# Nanobody substitutions against an ACT domain-containing protein

The target is an ACT domain-containing protein from unclassified Acidobacteriota, possibly a single domain of it.

Target sequence: MTTIASTTGLIVEYHNIPGALMRVLNCFTRRGLVIDAVQCGPAGQRHRARVVVEAQPITIEQTVRELESTVGVDSVSPMGPAEAAQLVRNVLP

Starting nanobody, numbered sequentially along the chain: DVQLQESGGGLVQAGGSLRLSCAASGSISDFGFMGWWRQAPGKEREFVARINSDGNTKLADSVKGRFTISIDSAENTLALQMNRLKPEDTAVYYCFALYNQGYWGQGTQVTVSS

Structure prediction before any mutation:
Amino acid sequence: MTTIASTTGLIVEYHNIPGALMRVLNCFTRRGLVIDAVQCGPAGQRHRARVVVEAQPITIEQTVRELESTVGVDSVSPMGPAEAAQLVRNVLP
Amino acid sequence: DVQLQESGGGLVQAGGSLRLSCAASGSISDFGFMGWWRQAPGKEREFVARINSDGNTKLADSVKGRFTISIDSAENTLALQMNRLKPEDTAVYYCFALYNQGYWGQGTQVTVSS
């Protein structure tokens, strides 16, 4: 293990029921992750949260596990590196 | 920097099997997690299978009982055994590994004909 943080983009697909977005974001904040960007909204019949974080690789792994067991979350996938960088640049014009 | 190279894709009839491999240039023992995602024509990339640093695995519901993910430490490879393939499994399959950052492979085409 290393102390060097990893920058990773995650895509969380979730069902937009009351409290869902806050439960998703709490998975990140409970572990003290540095969030560089968040974008969320509808994606077809579901919602999608795109989150770019900085954390140790093991902390990111643990966050993914917690997200996958969170009520309303359907899937968690990593972003491509270009997608993550674009999101950080484009969060606020 | 880590490079990932997928292999093992191809054309197979429904009901058949394929085994995908992903060779990593970095030590496979140092990852946060590794896994497989796939993208079918006209669809977004979707989760298939993940293996965590402690060896626990997760599979998408659509492939449970048919696919198995594993790591071969001696070969420094991630593998996806795909059995009882269906036409809906047709996609480009991408290997992913989380080290100091996330790395994606170039993808390997899997085509399942009926």

All structures and outcomes here are computed rather than measured, with each substitution judged from a predicted interface.

## Phe33Asp

What follows from putting an acid at this CDR1 position?

Result: The candidate ranks far below the starting design, which remains the template, or best design so far. Phe33 packs against target Glu61, whereas the aspartate variant has no reliable pose. Losing the ring and placing like charges together probably both hurt.

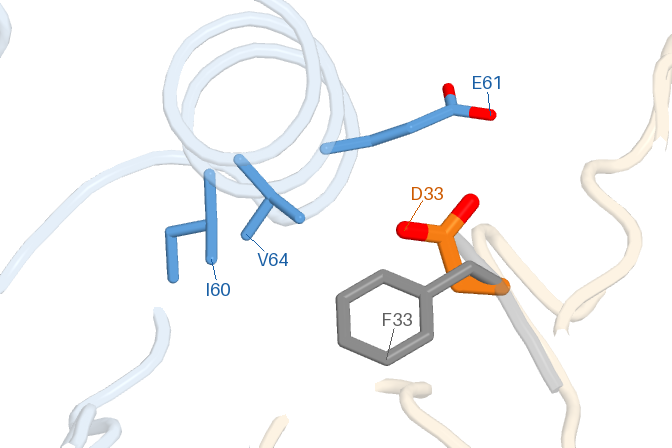
Phe33Asp laid onto the template's pose near target Ile60, Glu61 and Val64, with the old side chain gray, the new one orange and target residues blue. Each close-up shows one of several predicted models, with close polar atoms joined by dashes; the description keeps to bonds found in a majority of the models.

## Gln101Ser

Does shortening this polar CDR3 side chain matter?

Result: The ranking is essentially unchanged, and the template stays. Gln101 only grazes target Ser6 and Thr7, and serine brushes these and Pro81. Neither seems to contribute much.

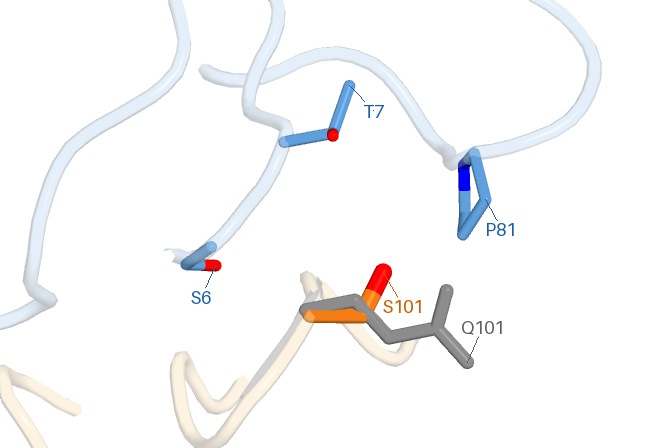
Gln101Ser beside target Ser6, Thr7 and Pro81.

## Arg50Asp + Gly102Tyr

How does a CDR2 charge reversal fare alongside a new ring in CDR3?

Result: The pair is predicted to weaken binding greatly and is dropped. Arg50 forms a salt bridge with target Glu68, which aspartate would repel, while Gly102 has no steady contact. The candidate has no dependable pose, and either substitution could be responsible.

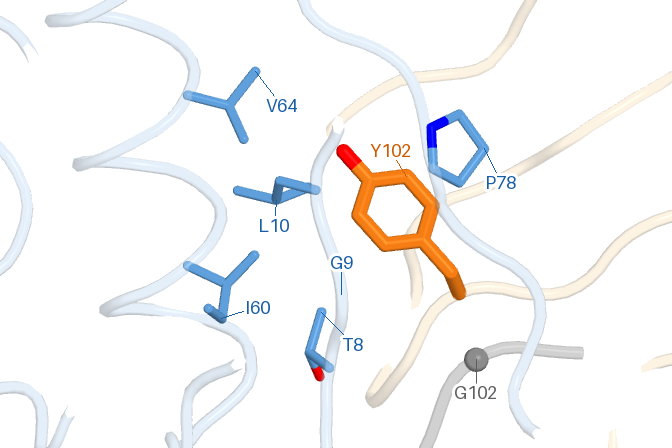
Gly102Tyr with target Thr8, Leu10, Ile60, Val64 and Pro78.

## Leu98His

Can histidine stand in for leucine in CDR3?

Result: The candidate ranks much lower and is discarded. Leu98 packs against target Thr8, Pro57 and Ile60, but with histidine no convincing pose emerges. A flat, polar ring probably suits this mostly nonpolar patch poorly.

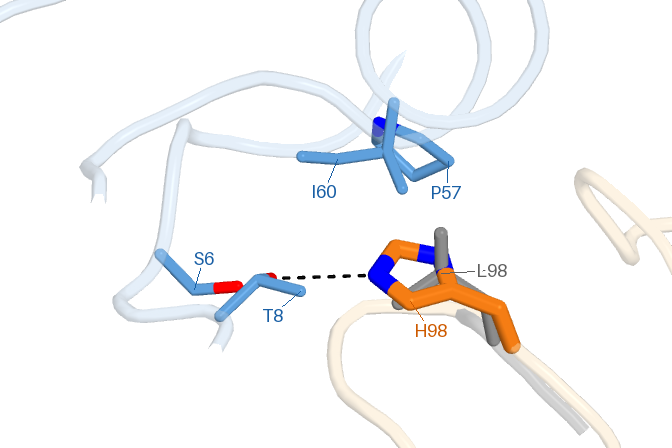
Leu98His near target Ser6, Thr8, Pro57 and Ile60.

## Ser53Trp

What does a bulky aromatic do in CDR2?

Result: Predicted binding stays about level, so serine is retained. Ser53 lightly touches target Ile58 and Glu61; tryptophan packs against both and hydrogen-bonds to Glu61. The added contacts bring no evident benefit.

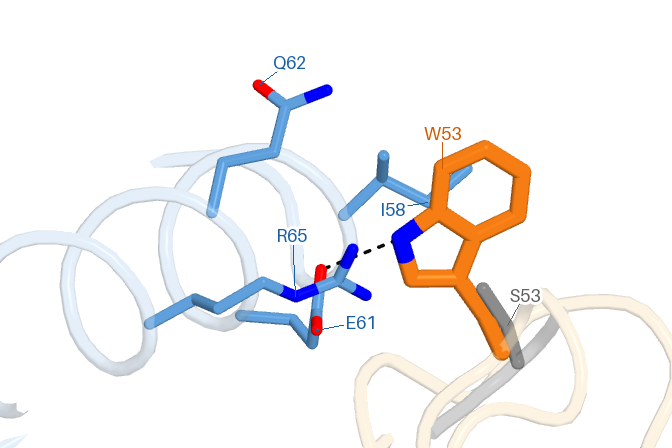
Ser53Trp with target Ile58, Glu61, Gln62 and Arg65.

## Gly102Gln

What happens when this CDR3 glycine alone gains a side chain?

Result: The candidate ranks lower and is not kept. Gly102 makes no consistent target contact, yet glutamine leaves the pose uncertain. Lost contacts cannot explain this; the loop may need glycine's small size or backbone freedom.

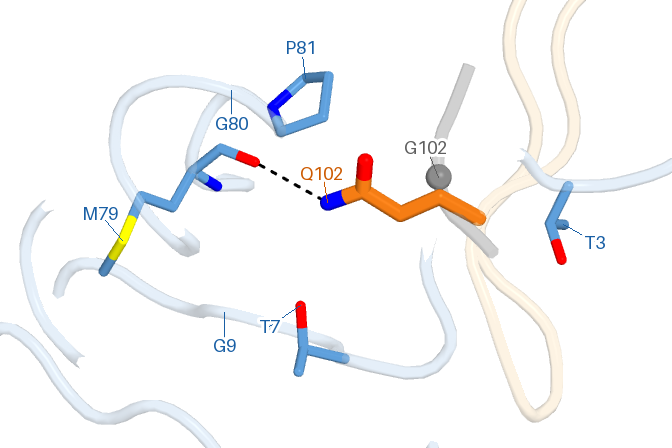
Gly102Gln near target Thr7, Met79, Gly80 and Pro81.

## Leu98Val

How does a smaller hydrophobic residue fare here in CDR3?

Result: Valine is predicted to weaken binding sharply, so leucine stays. Leucine's packing on target Thr8, Pro57 and Ile60 gives way to an unresolved pose. Together with the histidine result, this suggests that reach and shape matter as well as nonpolar character.

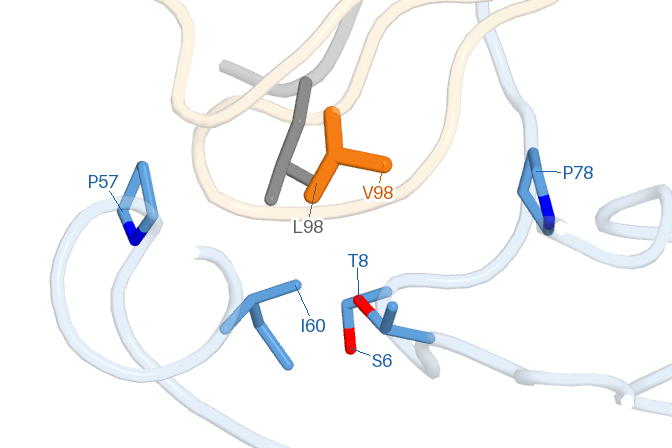
Leu98Val among target Thr8, Pro57, Ile60 and Pro78.

## Phe96Trp

What is the effect of enlarging the ring at the base of CDR3?

Result: The candidate ranks higher and becomes the template. Phe96 packs on target Pro78, while tryptophan covers both Ser77 and Pro78, plausibly because its broader face spans more of the strand.

The pose also shifts. Binder Phe33 gains target Val64, binder Trp37 trades target Pro78 for Ile11, and binder Arg45 forms a backbone hydrogen bond with target Arg48. Binder Glu44 moves away from the like charge of target Glu13, and binder Asn52 leaves target Glu61. The gain may owe something to this rearrangement.

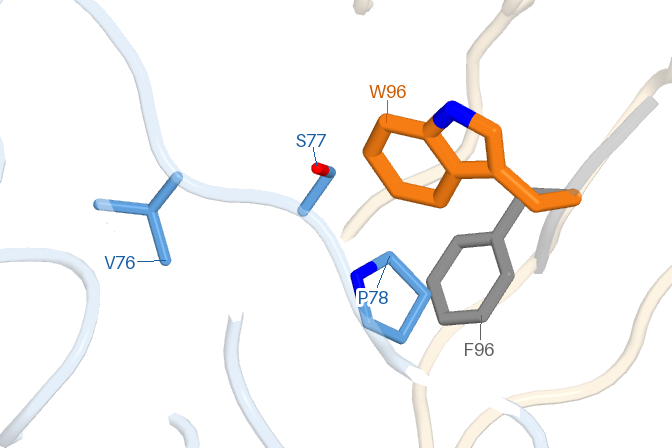
Phe96Trp with target Val76, Ser77 and Pro78, the old binder laid onto the new pose.

## Ala97Tyr

Does a ring at the next CDR3 position make a difference?

Result: The two designs rank about equally, and alanine is kept. Both residues merely skim target Pro78, so the added bulk appears to find nothing to pack against.

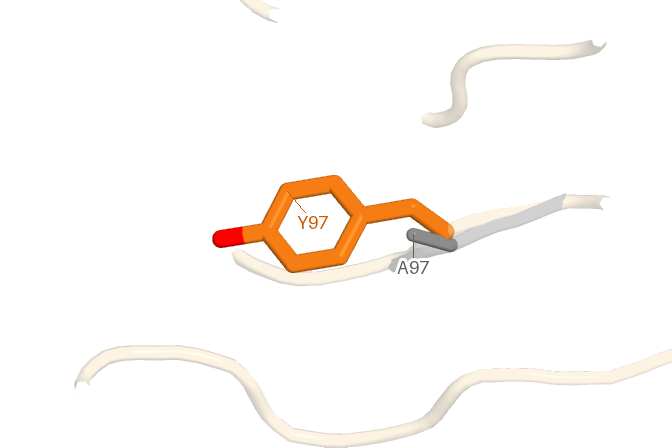
Ala97Tyr, with no target residue close enough to draw.

## Gly32Ile + Phe33Leu

What do two neighboring aliphatic residues do in CDR1?

Result: Together they are predicted to strengthen binding, and both enter the template. Gly32 hardly reaches target Glu61, whereas isoleucine packs on Ile60 and Glu61. Leu33 keeps phenylalanine's contact with target Val64 but gives up Glu61.

Binder Ser53 gains a hydrogen bond to target Glu61, while binder Lys58, Leu98 and Tyr99 lose packing on target Ser75, Ile60 and Pro57, respectively. Better coverage of the helix's nonpolar face is a plausible explanation, though neither substitution can be credited alone.

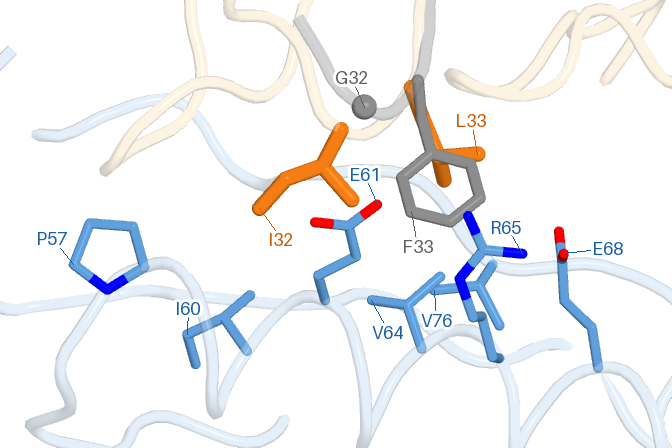
Gly32Ile + Phe33Leu with target Ile60, Glu61, Val64 and Val76.

## Gly102Thr

How does a short, branched side chain fare at this CDR3 position?

Result: It ranks far lower, and glycine remains. Gly102 now skirts target Pro78 through Pro81; threonine packs on Pro78 and hydrogen-bonds to the Met79 backbone. However, binder Trp37 and Arg45 lose their packing and backbone hydrogen bond with target Arg48, and binder Leu98 loses target Pro78. Accommodating a side chain here seems to disturb other contacts.

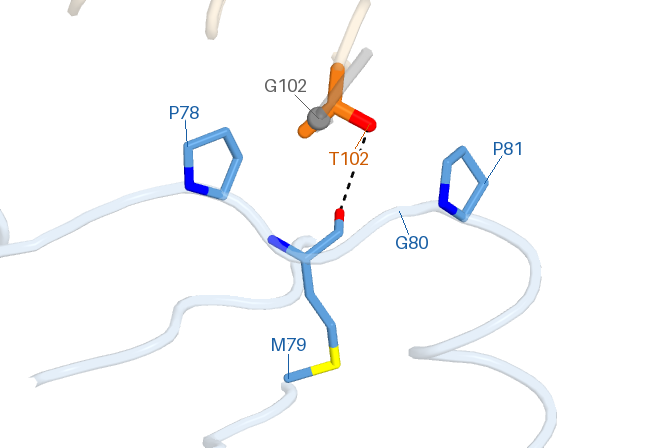
Gly102Thr beside target Pro78, Met79, Gly80 and Pro81.

## Trp96Gln + Gln101Ala

What comes of reducing two CDR3 side chains at once?

Result: The pair is predicted to weaken binding substantially and is set aside. In the template, Trp96 packs on target Ser77 and Pro78, and Gln101 on target Pro81. The candidate has no trustworthy pose. Losing the large ring is a likely cause, but the two effects are not separated.

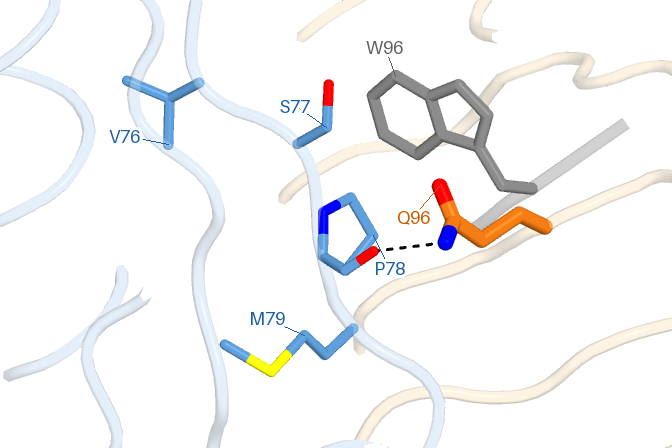
Trp96Gln with target Val76, Ser77, Pro78 and Met79.

## Leu98Val

How does this CDR3 substitution fare in the current template?

Result: Valine again ranks lower and is dropped. Leu98 now packs on target Leu10 and Pro78, and valine retains only Pro78. Although the partners have changed, leucine's extra length still appears useful.

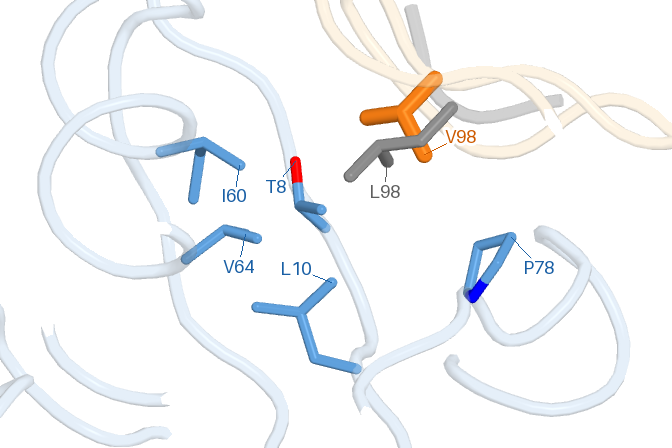
Leu98Val near target Leu10, Ile60, Val64 and Pro78.

## Trp96Tyr

Can another aromatic replace tryptophan in CDR3?

Result: Tyrosine is predicted to weaken binding, so tryptophan stays. Both pack on target Ser77 and Pro78. Binder Leu33 gains target Val76 and binder Asn100 gains target Pro57, but binder Arg45 loses its backbone hydrogen bond with target Arg48. The contacts give no clear explanation, though the phenylalanine comparison also suggests a preference for the larger ring system.

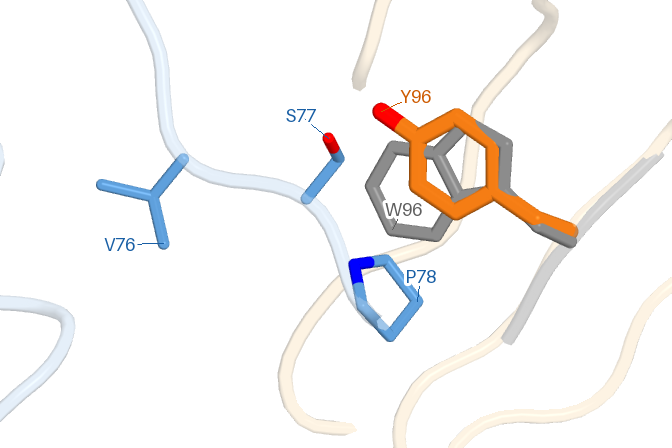
Trp96Tyr against target Val76, Ser77 and Pro78.

## Tyr99Val

What happens when this CDR3 aromatic becomes a small, branched residue?

Result: The candidate ranks higher and is the new template. Neither residue touches the target consistently, although binder Leu33 gains packing on target Val76. The effect is presumably indirect, perhaps through loop shape. That same contact appears with Trp96Tyr, so it alone does not ensure a gain.

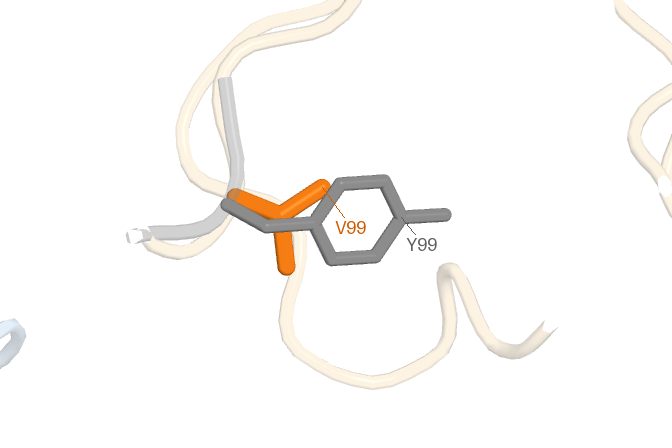
Tyr99Val, with no target residue near enough to show.

## Ile32Gly + Gly102Ser

What follows from restoring glycine in CDR1 while replacing it in CDR3?

Result: The candidate falls far down the ranking and is discarded. Ile32 packs on target Ile60, Glu61 and Val64, while Gly102 lies lightly along target Pro78 through Pro81. No settled pose is found for the pair. Removing helix packing and crowding position 102 could each contribute.

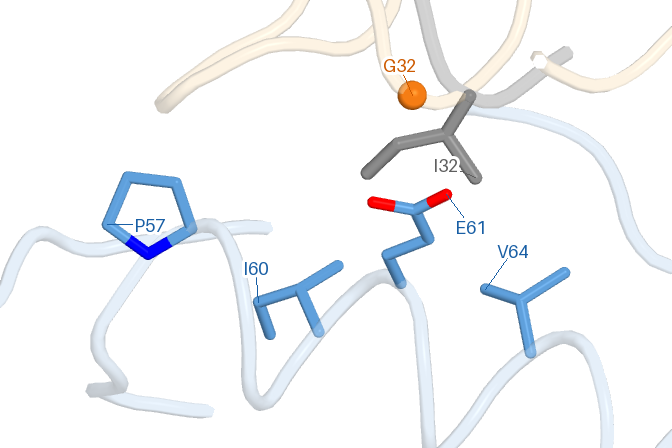
Ile32Gly with target Pro57, Ile60, Glu61 and Val64.

## Ile32Pro + Asp54Ala

How do proline in CDR1 and alanine in CDR2 fare together?

Result: They are predicted to weaken binding greatly, leaving the template unchanged. Of isoleucine's partners, proline keeps only target Glu61, losing Ile60 and Val64. Alanine removes Asp54's salt bridge with target Arg65. Binder Leu98 gains target Ile60, but binder Leu33 and Trp37 lose target Val76 and Arg48, respectively. Reduced packing and the missing charge pair may share the blame.

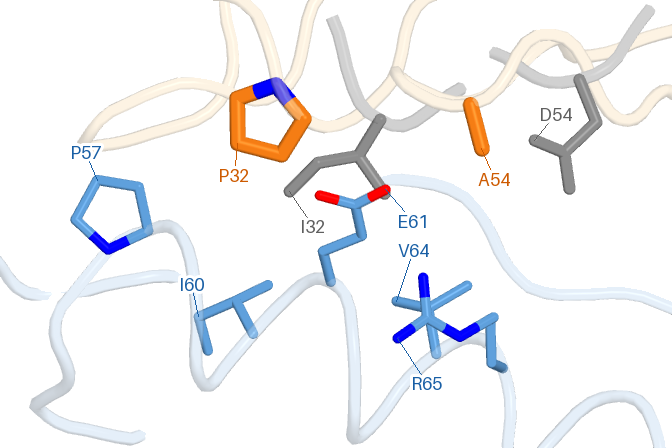
Ile32Pro + Asp54Ala with target Ile60, Glu61, Val64 and Arg65.

## Leu33Asp + Arg50Lys

What does an acid in CDR1 do alongside an exchange of basic residues in CDR2?

Result: This candidate ranks lower and is not carried forward. Asp33 trades leucine's packing on target Val64 and Val76 for a salt bridge with Arg65, but sits near the like charge of Glu68. Lys50 preserves the salt bridge with target Glu68 and hydrogen-bonds to the Val76 backbone, while approaching positively charged Arg65.

Binder Ser53 and Asp54 lose their bonds to target Arg65, and binder Ile32 swaps packing on target Val64 for a backbone hydrogen bond with Arg65. The new polar contacts apparently fail to repay these losses, though the substitutions cannot be judged separately.

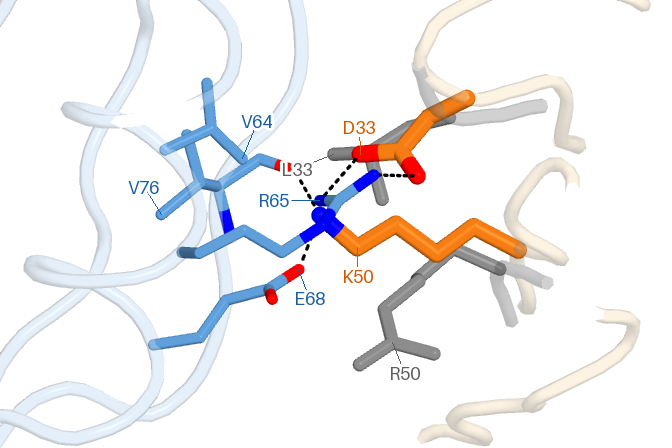
Leu33Asp + Arg50Lys among target Val64, Arg65, Glu68 and Val76.

## Asn100Arg

What is the effect of a long, positive side chain at this CDR3 position?

Result: Arginine ranks much lower, and asparagine stays. Both make a backbone hydrogen bond with target Thr8. Arginine adds packing on target Pro57, while binder Leu33 loses target Val76. These small changes do not explain so large a drop.

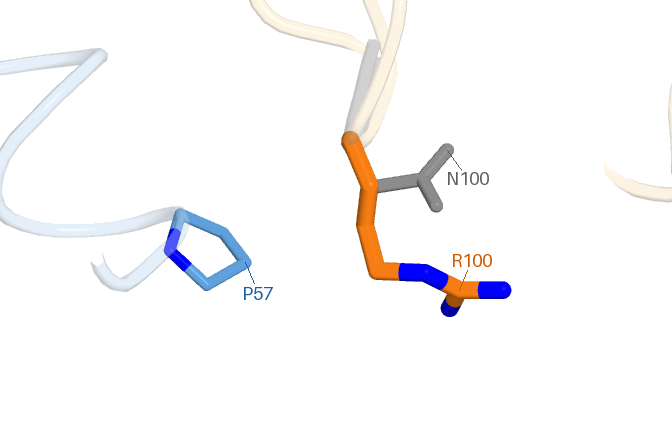
Asn100Arg beside target Pro57.

## What this target wants from a binder

The best design carries Gly32Ile + Phe33Leu + Phe96Trp + Tyr99Val. It ranks far above the start, and its predicted interface is moderately confident.

Final sequence: DVQLQESGGGLVQAGGSLRLSCAASGSISDFILMGWWRQAPGKEREFVARINSDGNTKLADSVKGRFTISIDSAENTLALQMNRLKPEDTAVYYCWALVNQGYWGQGTQVTVSS

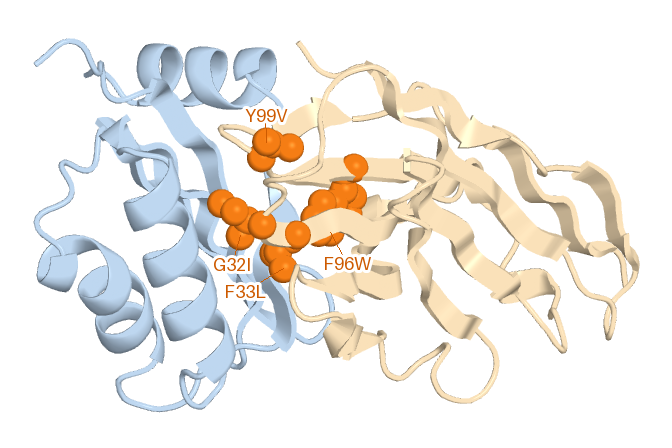
The final complex, with the target pale blue, the binder pale orange and side chains that differ from the start as orange spheres.

The predictions favor nonpolar packing bordered by complementary charges. Binder Ile32 and Leu33 together cover target Ile60, Glu61, Val64 and Val76. Binder position 96 favors tryptophan over target Ser77 and Pro78, and position 98 favors leucine, which reaches target Leu10 and Pro78. In the supporting CDR3 loop, the preferred residues are valine at 99, asparagine at 100 and glycine at 102.

Binder Arg50 and Asp54 pair with target Glu68 and Arg65, and appear worth keeping, although neither is changed alone. The framework adds Trp37 against target Ile11, Arg48 and Ser77, and salt bridges from binder Glu44 and Arg45 to target Arg48 and Glu83, respectively.

The predictions argue against an acid at binder position 33, smaller rings at 96, valine or histidine at 98, arginine at 100 and added side chains at 102. Extra bulk at 53 or 97 offers no predicted advantage.